The binder, a nanobody, covers a largely hydrophobic surface formed by strands, a short helix and neighboring loops of a bacterial DUF4143 domain-containing protein. All structures and outcomes here come from computational prediction, and none has been tested experimentally.

Target sequence: MVNFILENAEGKVVGIEVKASSTVTGRDFKGLHALSEAIGKRFHRGIVLYTGTENIPFGKYLHALPVSYLWTYGTKKQNRK

Starting nanobody: QVQLQESGGGLVQPGGSLRLSCTASESMFNILNIGWYRQISGKERELVARIISVFSKLDYSDSVKGRFTITRDNTKNTVYLQMNSLKRGDTAVYYCNALRFADGELNPIWGQGTQVTVSS

The predicted pose of the binder on its target:
């Protein structure tokens, strides 16, 4: 089941699932596949946020991302150019 | 390609208020988080406030809690920082930052910065 939907003004959709596990498989994308089939061309991207550490592609428009990225990525030091 | 444009900085007396704006050149659609960082002269850039877009969750540094408020207007692709009860220690260059995920890549995007000076 898709937990979150982001939609832009043009009606395009990003679907997001959250999994409380450090592992992810293709089955974790079942809800995102169902969303994609239901809305067709409006489907832009699917993301599973999980507790692992890697950004893992599961297709051109499907990725598993570490949930920690939401808080930590982009806060890196600013001394380096 | 996404660009961020800040505005609203300036000179203000202690106890005063300013409102910063950050407008993205495209929809917030691909933005996983967006917020404000500042660089106090002689120090490293530090978090001020951000929105975790996926959860609509707000994250503030301890030094600004209760004084600053971050808000978002998705129809204008704009994030605001309302800064109240300003102190001399808030003097810094304030930068907008967004974490964009698109085309399989995570990219931090930084604005050019806007100066906030708190002085009598």
């Amino acid at each position: 089941m898709v937990n979150f939907i982001l939609e832009n003004a043009e009606g395009k959709v990003v679907g997001i699932e959250v999994k409380a596990s450090s592992t992810v498989t293709g089955r974790d994308f079942k809800g995102l596949h169902a969303l994609s089939e239901a809305i067709g061309k409006r489907f832009h991207r699917g993301i599973v946020l999980y507790t692992g550490t890697e950004n893992i592609p599961f297709g051109k428009y499907l990725h598993a991302l570490p949930v920690s990225y939401l808080w930590t990525y982009g806060t890196k030091k600013q001394n380096r150019k | 390609q996404v660009q961020l444009q800040e505005s609203g900085g300036g000179l203000v007396q202690p106890g005063g208020s300013l409102r910063l704006s950050c407008t993205a050149s495209e929809s917030m659609f691909n933005i996983l988080n967006i917020g404000w960082y500042r660089q106090i002269s002689g120090k490293e850039r530090e978090l001020v406030a951000r929105i975790i877009s996926v959860f609509s969750k707000l994250d503030y540094s301890d030094s600004v809690k209760g004084r600053f408020t971050i808000t978002r207007d998705n129809t204008k692709n704009t994030v605001y920082l309302q800064m109240n009860s300003l102190k001399r220690g808030d003097t810094a260059v304030y930068y907008c930052n967004a974490l964009r995920f698109a085309d399989g890549e995570l990219n931090p995007i930084w604005g050019q910065g806007t100066q906030v000076t708190v002085s009598s």

Residues are numbered sequentially along each chain, without an antibody numbering scheme. Every mutation is in the binder, and each candidate is compared with the parent sequence, the best design up to that point.

## Candidate 1

Problem: Binder Asn97, in CDR3, has no steady contact with the target. What does p.Asn97Trp do?

Solution: The mutation is predicted to be tolerated. Trp97 reaches target Thr75, and binder Pro108 gains contact with target Gly74, but these additions bring no clear benefit. The parent sequence stays.

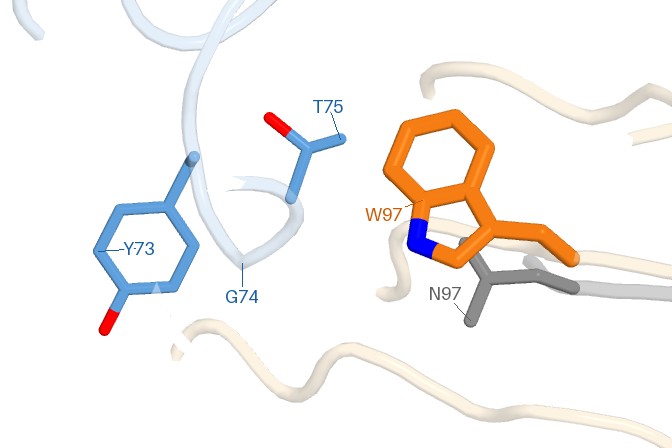
The p.Asn97Trp site near target Tyr73, Gly74 and Thr75, with the old side chain gray, the new one orange and target residues blue. Dashes in these pictures mark polar contacts in a single prediction; the description keeps to bonds found in a majority of the models.

## Candidate 2

Problem: Binder Phe55, in CDR2, rests against target Phe4, Val18, Leu70 and Trp71. How does p.Phe55Tyr fare?

Solution: It is predicted to be damaging and is dropped. No reliable binding arrangement emerges. Tyrosine adds only a hydroxyl, which probably finds too little room or no hydrogen-bond partner among these hydrophobic side chains.

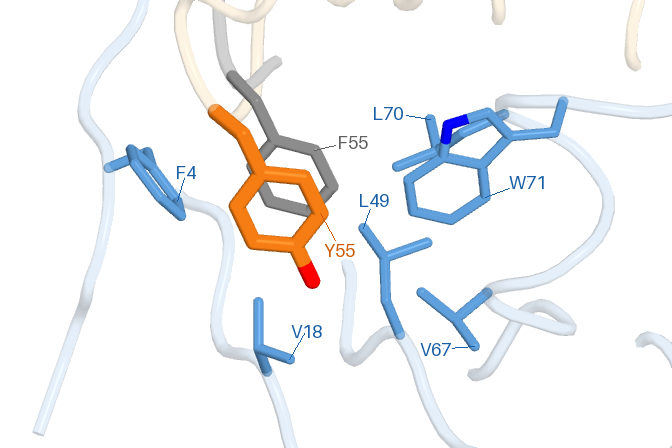
The p.Phe55Tyr site among target Phe4, Val18, Leu70 and Trp71.

## Candidate 3

Problem: In CDR2, binder Val54 touches target Ile16 and Leu70, next to Phe55 in its hydrophobic cluster. What follows from p.Val54Met with p.Phe55Leu?

Solution: The pair is predicted to be damaging, leaving the binder's placement uncertain and the parent sequence unchanged. Both positions remain nonpolar, so shape may be the issue: methionine is longer than valine, and leucine lacks a flat ring.

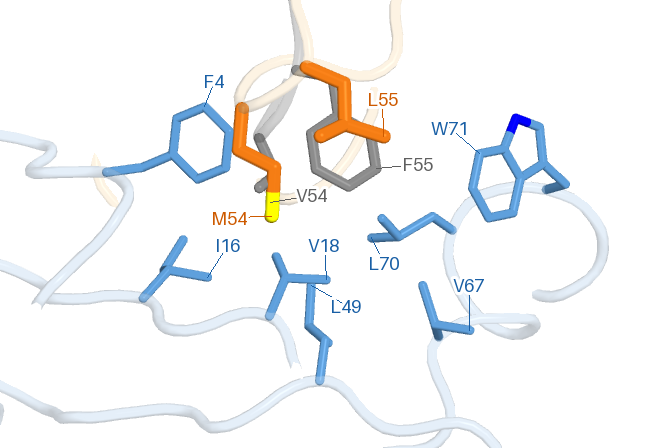
Mutations p.Val54Met and p.Phe55Leu with target Phe4, Ile16, Leu70 and Trp71.

## Candidate 4

Problem: Binder Leu32, in CDR1, and Val54 both lean on target Leu70, and Val54 also meets target Ile16. What is the effect of p.Leu32Phe with p.Val54Leu?

Solution: This candidate is predicted to be damaging and is set aside. The complex cannot be modelled with confidence. Enlarging two side chains around the same target leucine could crowd it, though either mutation alone might be responsible.

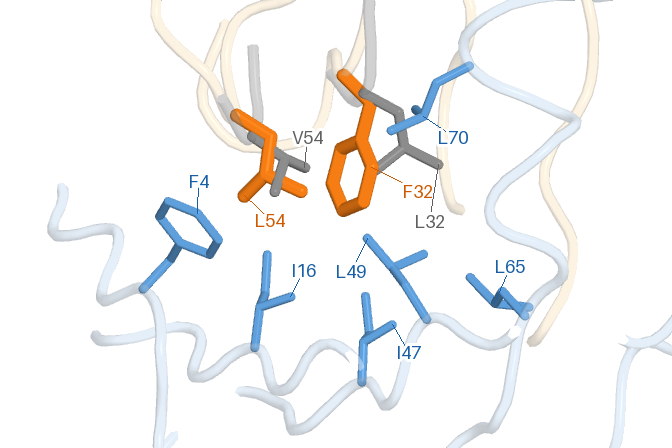
Mutations p.Leu32Phe and p.Val54Leu near target Ile16 and Leu70.

## Candidate 5

Problem: Binder Leu99, in CDR3, lies against target Tyr69 and Tyr73. What happens with p.Leu99Pro?

Solution: Proline is predicted to be damaging here and is not kept. With no dependable model, the cause must be inferred: proline reaches less far toward the tyrosines and restricts the loop's backbone.

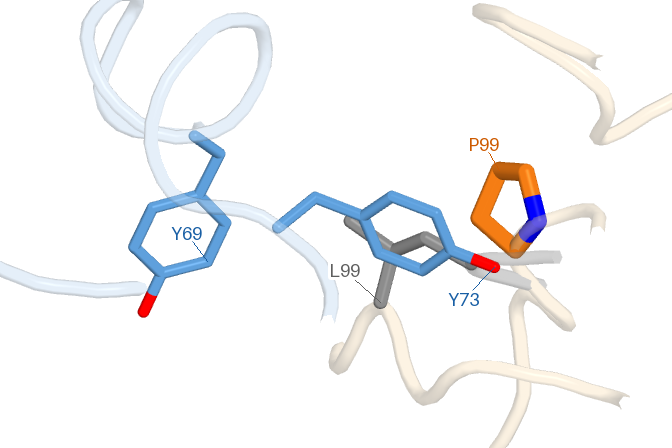
The p.Leu99Pro site beside target Tyr69 and Tyr73.

## Candidate 6

Problem: Binder Asn33, in CDR1, hydrogen-bonds to the backbone of target Leu70, while Leu99 contacts the two target tyrosines. How do p.Asn33Asp and p.Leu99Gly perform together?

Solution: The combination is predicted to be damaging and is discarded, with no convincing docked structure. Aspartate cannot donate a hydrogen bond to a backbone carbonyl as asparagine can, and glycine removes the leucine's packing surface. Either loss could matter.

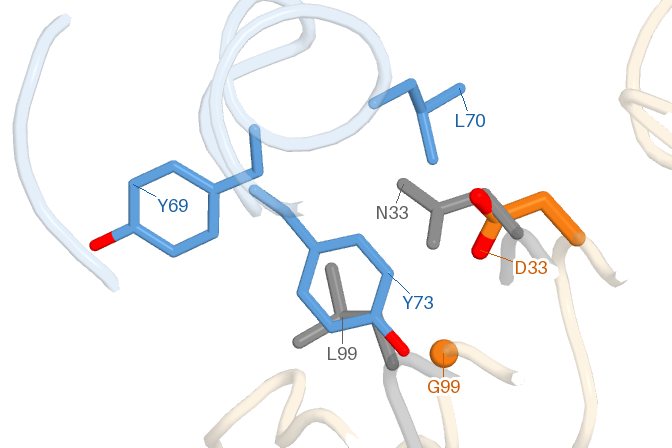
Mutations p.Asn33Asp and p.Leu99Gly with target Tyr69, Leu70 and Tyr73.

## Candidate 7

Problem: Binder Arg50, in CDR2, lies against target Trp71 and hydrogen-bonds to its backbone. Binder Asp103, in CDR3, only grazes target Arg45. What comes of p.Arg50Ser with p.Asp103Asn?

Solution: Together they are predicted to be damaging, so the parent sequence stands. The binding geometry becomes uncertain. Serine is probably too short to cover the tryptophan, and asparagine removes a negative charge near the target arginine, but the two effects cannot be separated.

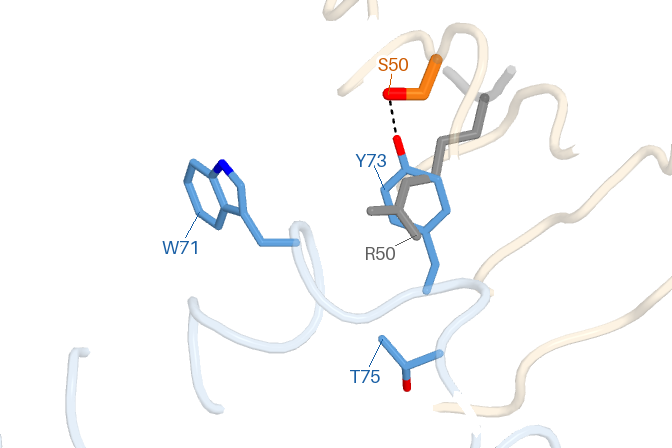
The p.Arg50Ser site near target Trp71, Tyr73 and Thr75.

## Candidate 8

Problem: Binder Phe29, in CDR1, nestles against target Glu7, Asn8, Lys12, Val13, Val14 and His44. What does p.Phe29Lys do?

Solution: Lysine is predicted to be damaging and is rejected. No trustworthy complex results. Despite the nearby target glutamate, a charged side chain probably suits this partly sheltered spot poorly, especially beside target Lys12.

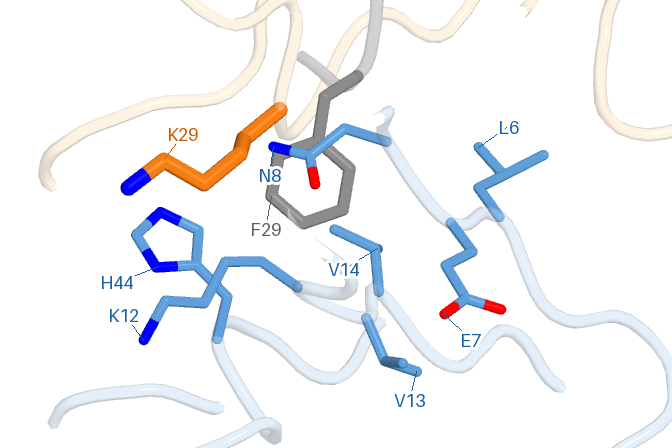
The p.Phe29Lys site with target Glu7, Lys12, Val14 and His44.

## Candidate 9

Problem: Binder Asn33 forms a hydrogen bond with the main chain of target Leu70. What is the result of p.Asn33Val alone?

Solution: The substitution is predicted to be damaging and is left behind. The binder has no well-defined position on the target. Valine's side chain cannot hydrogen-bond, which suggests that this polar link helps hold CDR1 against the helix.

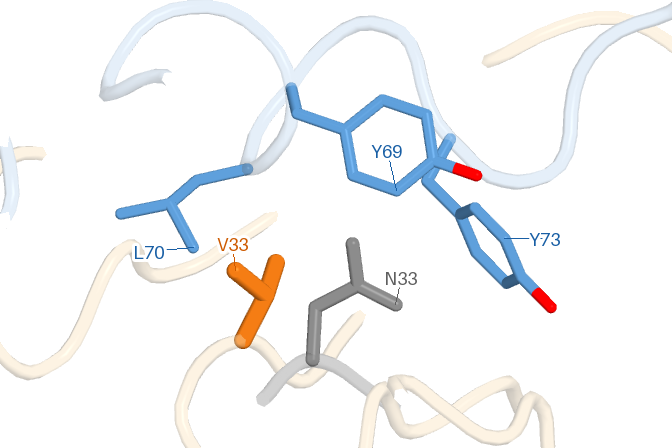
The p.Asn33Val site near target Tyr69, Leu70 and Tyr73.

## Candidate 10

Problem: Binder Ala102, in CDR3, brushes target Arg45. How does p.Ala102Glu compare?

Solution: Glutamate is predicted to be tolerated, and the parent sequence is retained. Glu102 hydrogen-bonds to target His44 and forms a salt bridge with target Arg45, which now also pairs with binder Asp103. Such exposed charges may gain little because water already satisfies them.

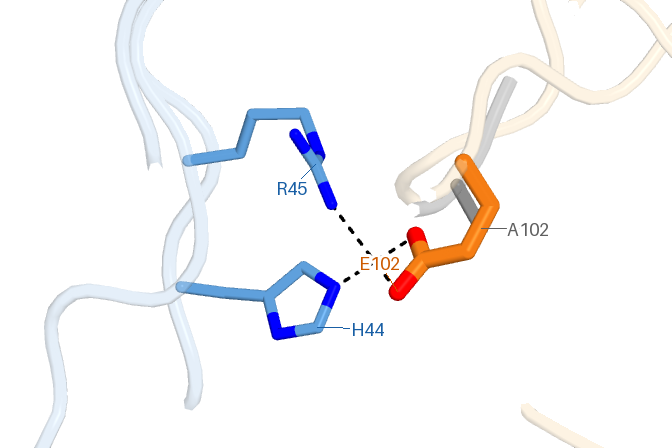
The p.Ala102Glu site beside target His44 and Arg45.

## Candidate 11

Problem: The ring of binder Phe29 sits between target Asn8, Val14, His44 and their neighbors. What follows from p.Phe29Gly?

Solution: This mutation is predicted to be damaging and goes no further. The modelled complex is unreliable. Removing the side chain probably leaves the patch uncovered and loosens CDR1.

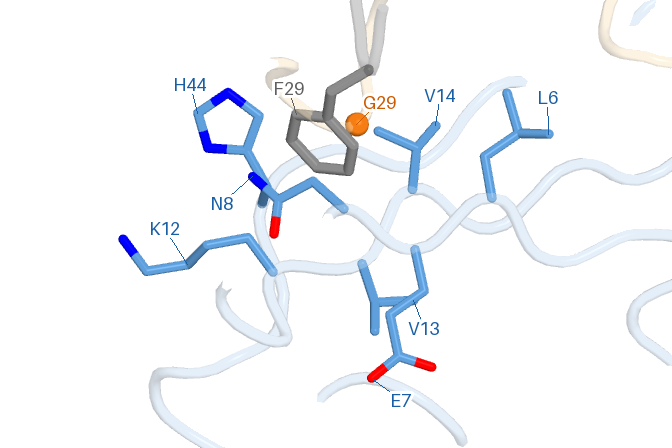
The p.Phe29Gly site with target Asn8, Val14 and His44.

## Candidate 12

Problem: Binder Val54 and Phe55 together cover target Phe4, Ile16, Val18, Leu70 and Trp71. How does p.Val54Leu with p.Phe55Ile fare?

Solution: Both are dropped, as the pair is predicted to be damaging. No arrangement is modelled convincingly. As in candidate 3, position 54 grows while position 55 loses its ring, suggesting that hydrophobicity alone is not enough here.

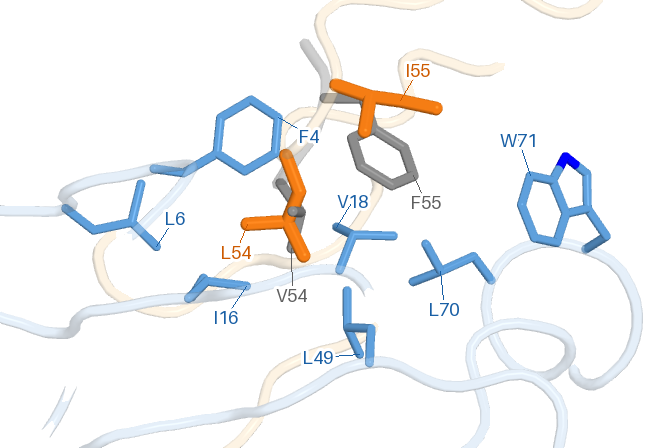
Mutations p.Val54Leu and p.Phe55Ile among target Phe4, Ile16, Leu70 and Trp71.

## Candidate 13

Problem: Binder Phe29 contacts polar target residues, such as Asn8 and His44, as well as target Val13 and Val14. What happens with p.Phe29Asn?

Solution: Asparagine is predicted to be damaging and is not adopted. The binder's placement is again doubtful. Taken with lysine and glycine, this suggests that the site needs nonpolar bulk despite its polar rim.

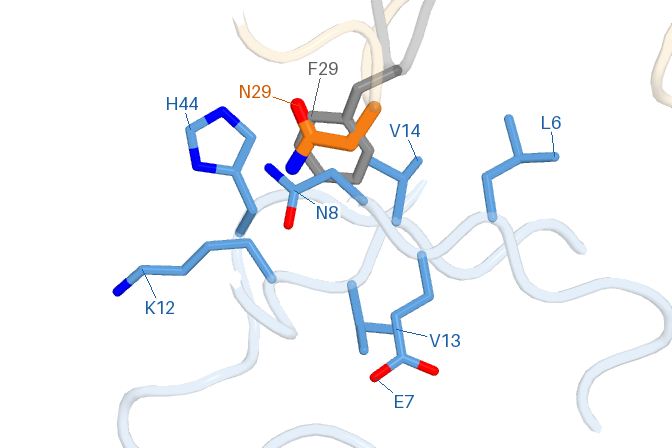
The p.Phe29Asn site near target Asn8, Val13, Val14 and His44.

## Candidate 14

Problem: Binder Phe29 occupies the patch around target Val14, and binder Pro108, in CDR3, touches target Tyr73. What is the effect of p.Phe29Ile with p.Pro108Asp?

Solution: The pair is predicted to be advantageous and enters the parent sequence. Ile29 gains target Leu6, keeps Glu7, Asn8, Val14 and His44, and gives up Lys12 and Val13. Asp108 still touches target Tyr73, and binder Ser27 gains a hydrogen bond to target Asn8. A compact hydrophobic side chain may seat CDR1 better, though the benefit could also come from Asp108.

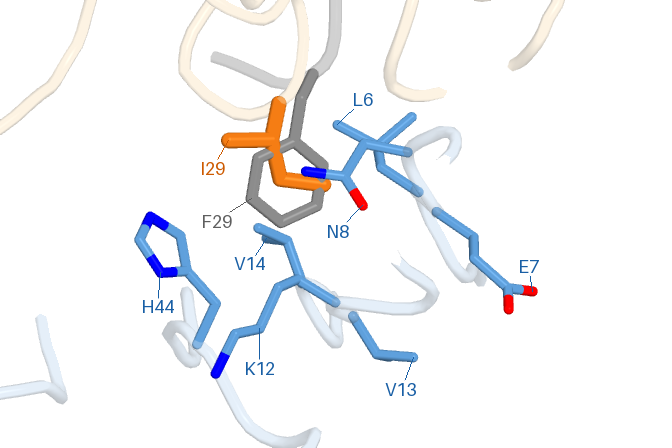
The p.Phe29Ile site with target Leu6, Asn8, Val14 and His44.

## Candidate 15

Problem: Binder Ile29 contacts target Leu6, Glu7, Asn8, Val14 and His44, while binder Ser56, in CDR2, has no lasting partner. What do p.Ile29Leu and p.Ser56Asn do?

Solution: They are predicted to be tolerated, and neither is carried forward. Leu29 keeps the same neighbors and adds target Lys12, while Asn56 remains without steady contact. The patch seems to accept either aliphatic shape.

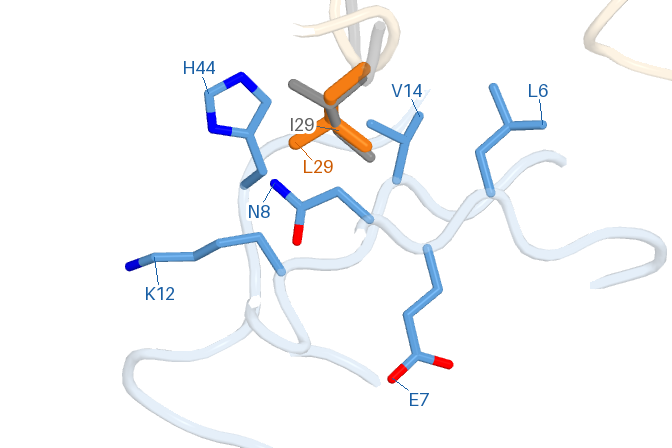
The p.Ile29Leu site with target Leu6, Lys12, Val14 and His44.

## Candidate 16

Problem: Binder Asn97 still lacks a steady target contact. How does p.Asn97Trp fare in a parent sequence carrying Ile29 and Asp108?

Solution: This time it is predicted to be advantageous and is kept. Trp97 lies against target Tyr73 and Gly74. Binder Tyr37, in the framework, now touches target Gly74 and hydrogen-bonds to its backbone, and binder Val54 reaches target Leu49. Binder Arg50 loses its hydrogen bond to target Trp71. The contrast with candidate 1 suggests that the intervening mutations, perhaps the one at position 108, let the large ring settle differently.

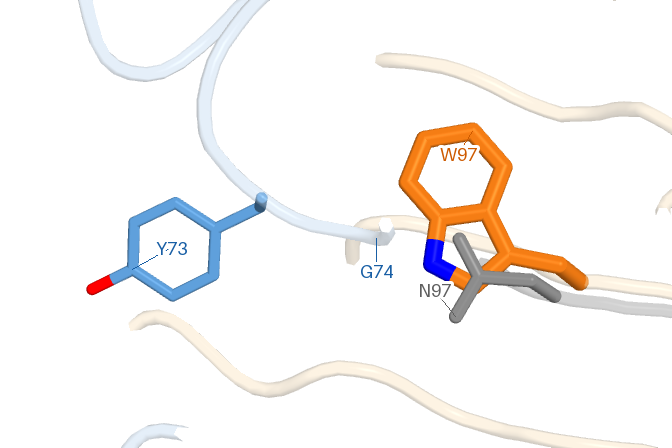
The p.Asn97Trp site beside target Tyr73 and Gly74.

## Candidate 17

Problem: Binder Asn33 bonds to the backbone of target Leu70, and the backbone of binder Gly104, in CDR3, hydrogen-bonds to target Asn55. What comes of p.Asn33Tyr with p.Gly104Asp?

Solution: The combination is predicted to be severely damaging and is abandoned. No credible complex is obtained. Tyrosine may be too bulky to reproduce the asparagine's bond, and aspartate may disfavor a loop shape that glycine allows. Their separate shares are unknown.

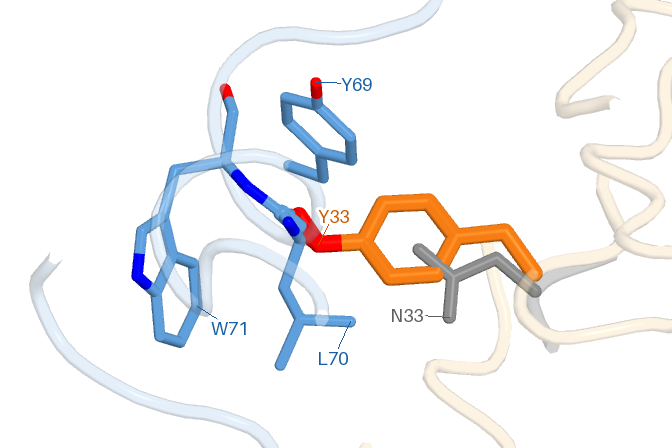
The p.Asn33Tyr site near target Tyr69, Leu70 and Trp71.

## Candidate 18

Problem: Binder Asn30, in CDR1, hydrogen-bonds to target His44, and binder Leu106, in CDR3, rests on target Tyr69 and Tyr73. How does p.Asn30Gly with p.Leu106Met compare?

Solution: This pair is predicted to be strongly advantageous and becomes the parent sequence. Gly30 only skims target Leu6 and Val14, and Met106 keeps both tyrosines. Binder Ser53 gains target Phe4, while binder Phe55 loses it. The binder's Val54 also leaves target Leu70, and the hydrogen bond from binder Ser27 to target Asn8 noted earlier is lost. These contacts do not explain so large a gain. Glycine may relax CDR1, or flexible methionine may fit the rings better.

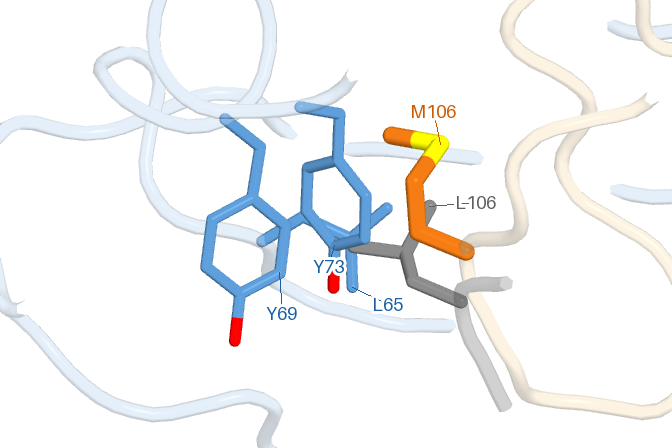
The p.Leu106Met site with target Leu65, Tyr69 and Tyr73.

## The resulting design

Candidate 18 is the best overall, with a confidently modelled interface and far better predicted binding than the starting nanobody. It carries p.Phe29Ile, p.Asn30Gly, p.Asn97Trp, p.Leu106Met and p.Pro108Asp.

Final sequence: QVQLQESGGGLVQPGGSLRLSCTASESMIGILNIGWYRQISGKERELVARIISVFSKLDYSDSVKGRFTITRDNTKNTVYLQMNSLKRGDTAVYYCWALRFADGEMNDIWGQGTQVTVSS

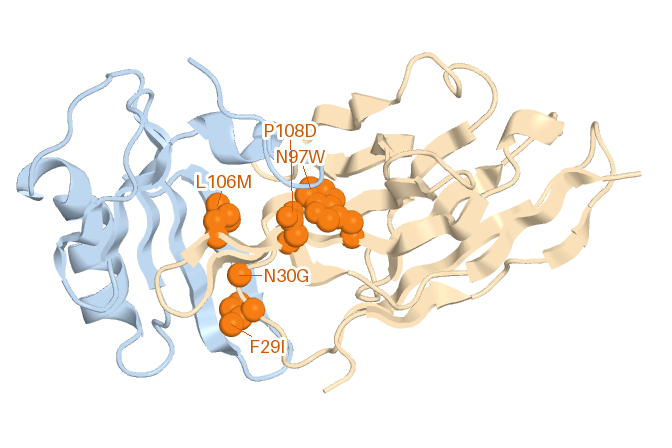
The final complex, with the target pale blue, the binder pale orange and side chains that differ from the start as orange spheres.

## What does this target want from a binder?

The predictions favor close-fitting hydrophobic cover around target Leu70 and Trp71, supplied by binder Leu32, Ile52 and Phe55, with Val54 alongside on target Phe4, Ile16 and Leu49. Even an added hydroxyl at binder position 55 is disfavored. Binder Asn33 supplies a hydrogen bond to the target backbone, and every candidate replacing it does worse.

At binder position 29, the models favor isoleucine or leucine against target Leu6 and Val14, and disfavor lysine, asparagine and glycine. Around target Tyr69 and Tyr73, they favor sizeable nonpolar side chains: binder Leu99, Met106 and Trp97, the last helping only once Ile29 and Asp108 are present. Gly30 and Met106 are supported only as a pair. Binder Phe101 covers target Ile47, His63 and Leu65 but is never varied.

The predictions argue against proline at binder position 99 and, less certainly because these mutations come in pairs, against enlarging binder Leu32 or Val54, shortening Arg50 or replacing Gly104. Extra salt bridges to target Arg45 bring no clear predicted gain.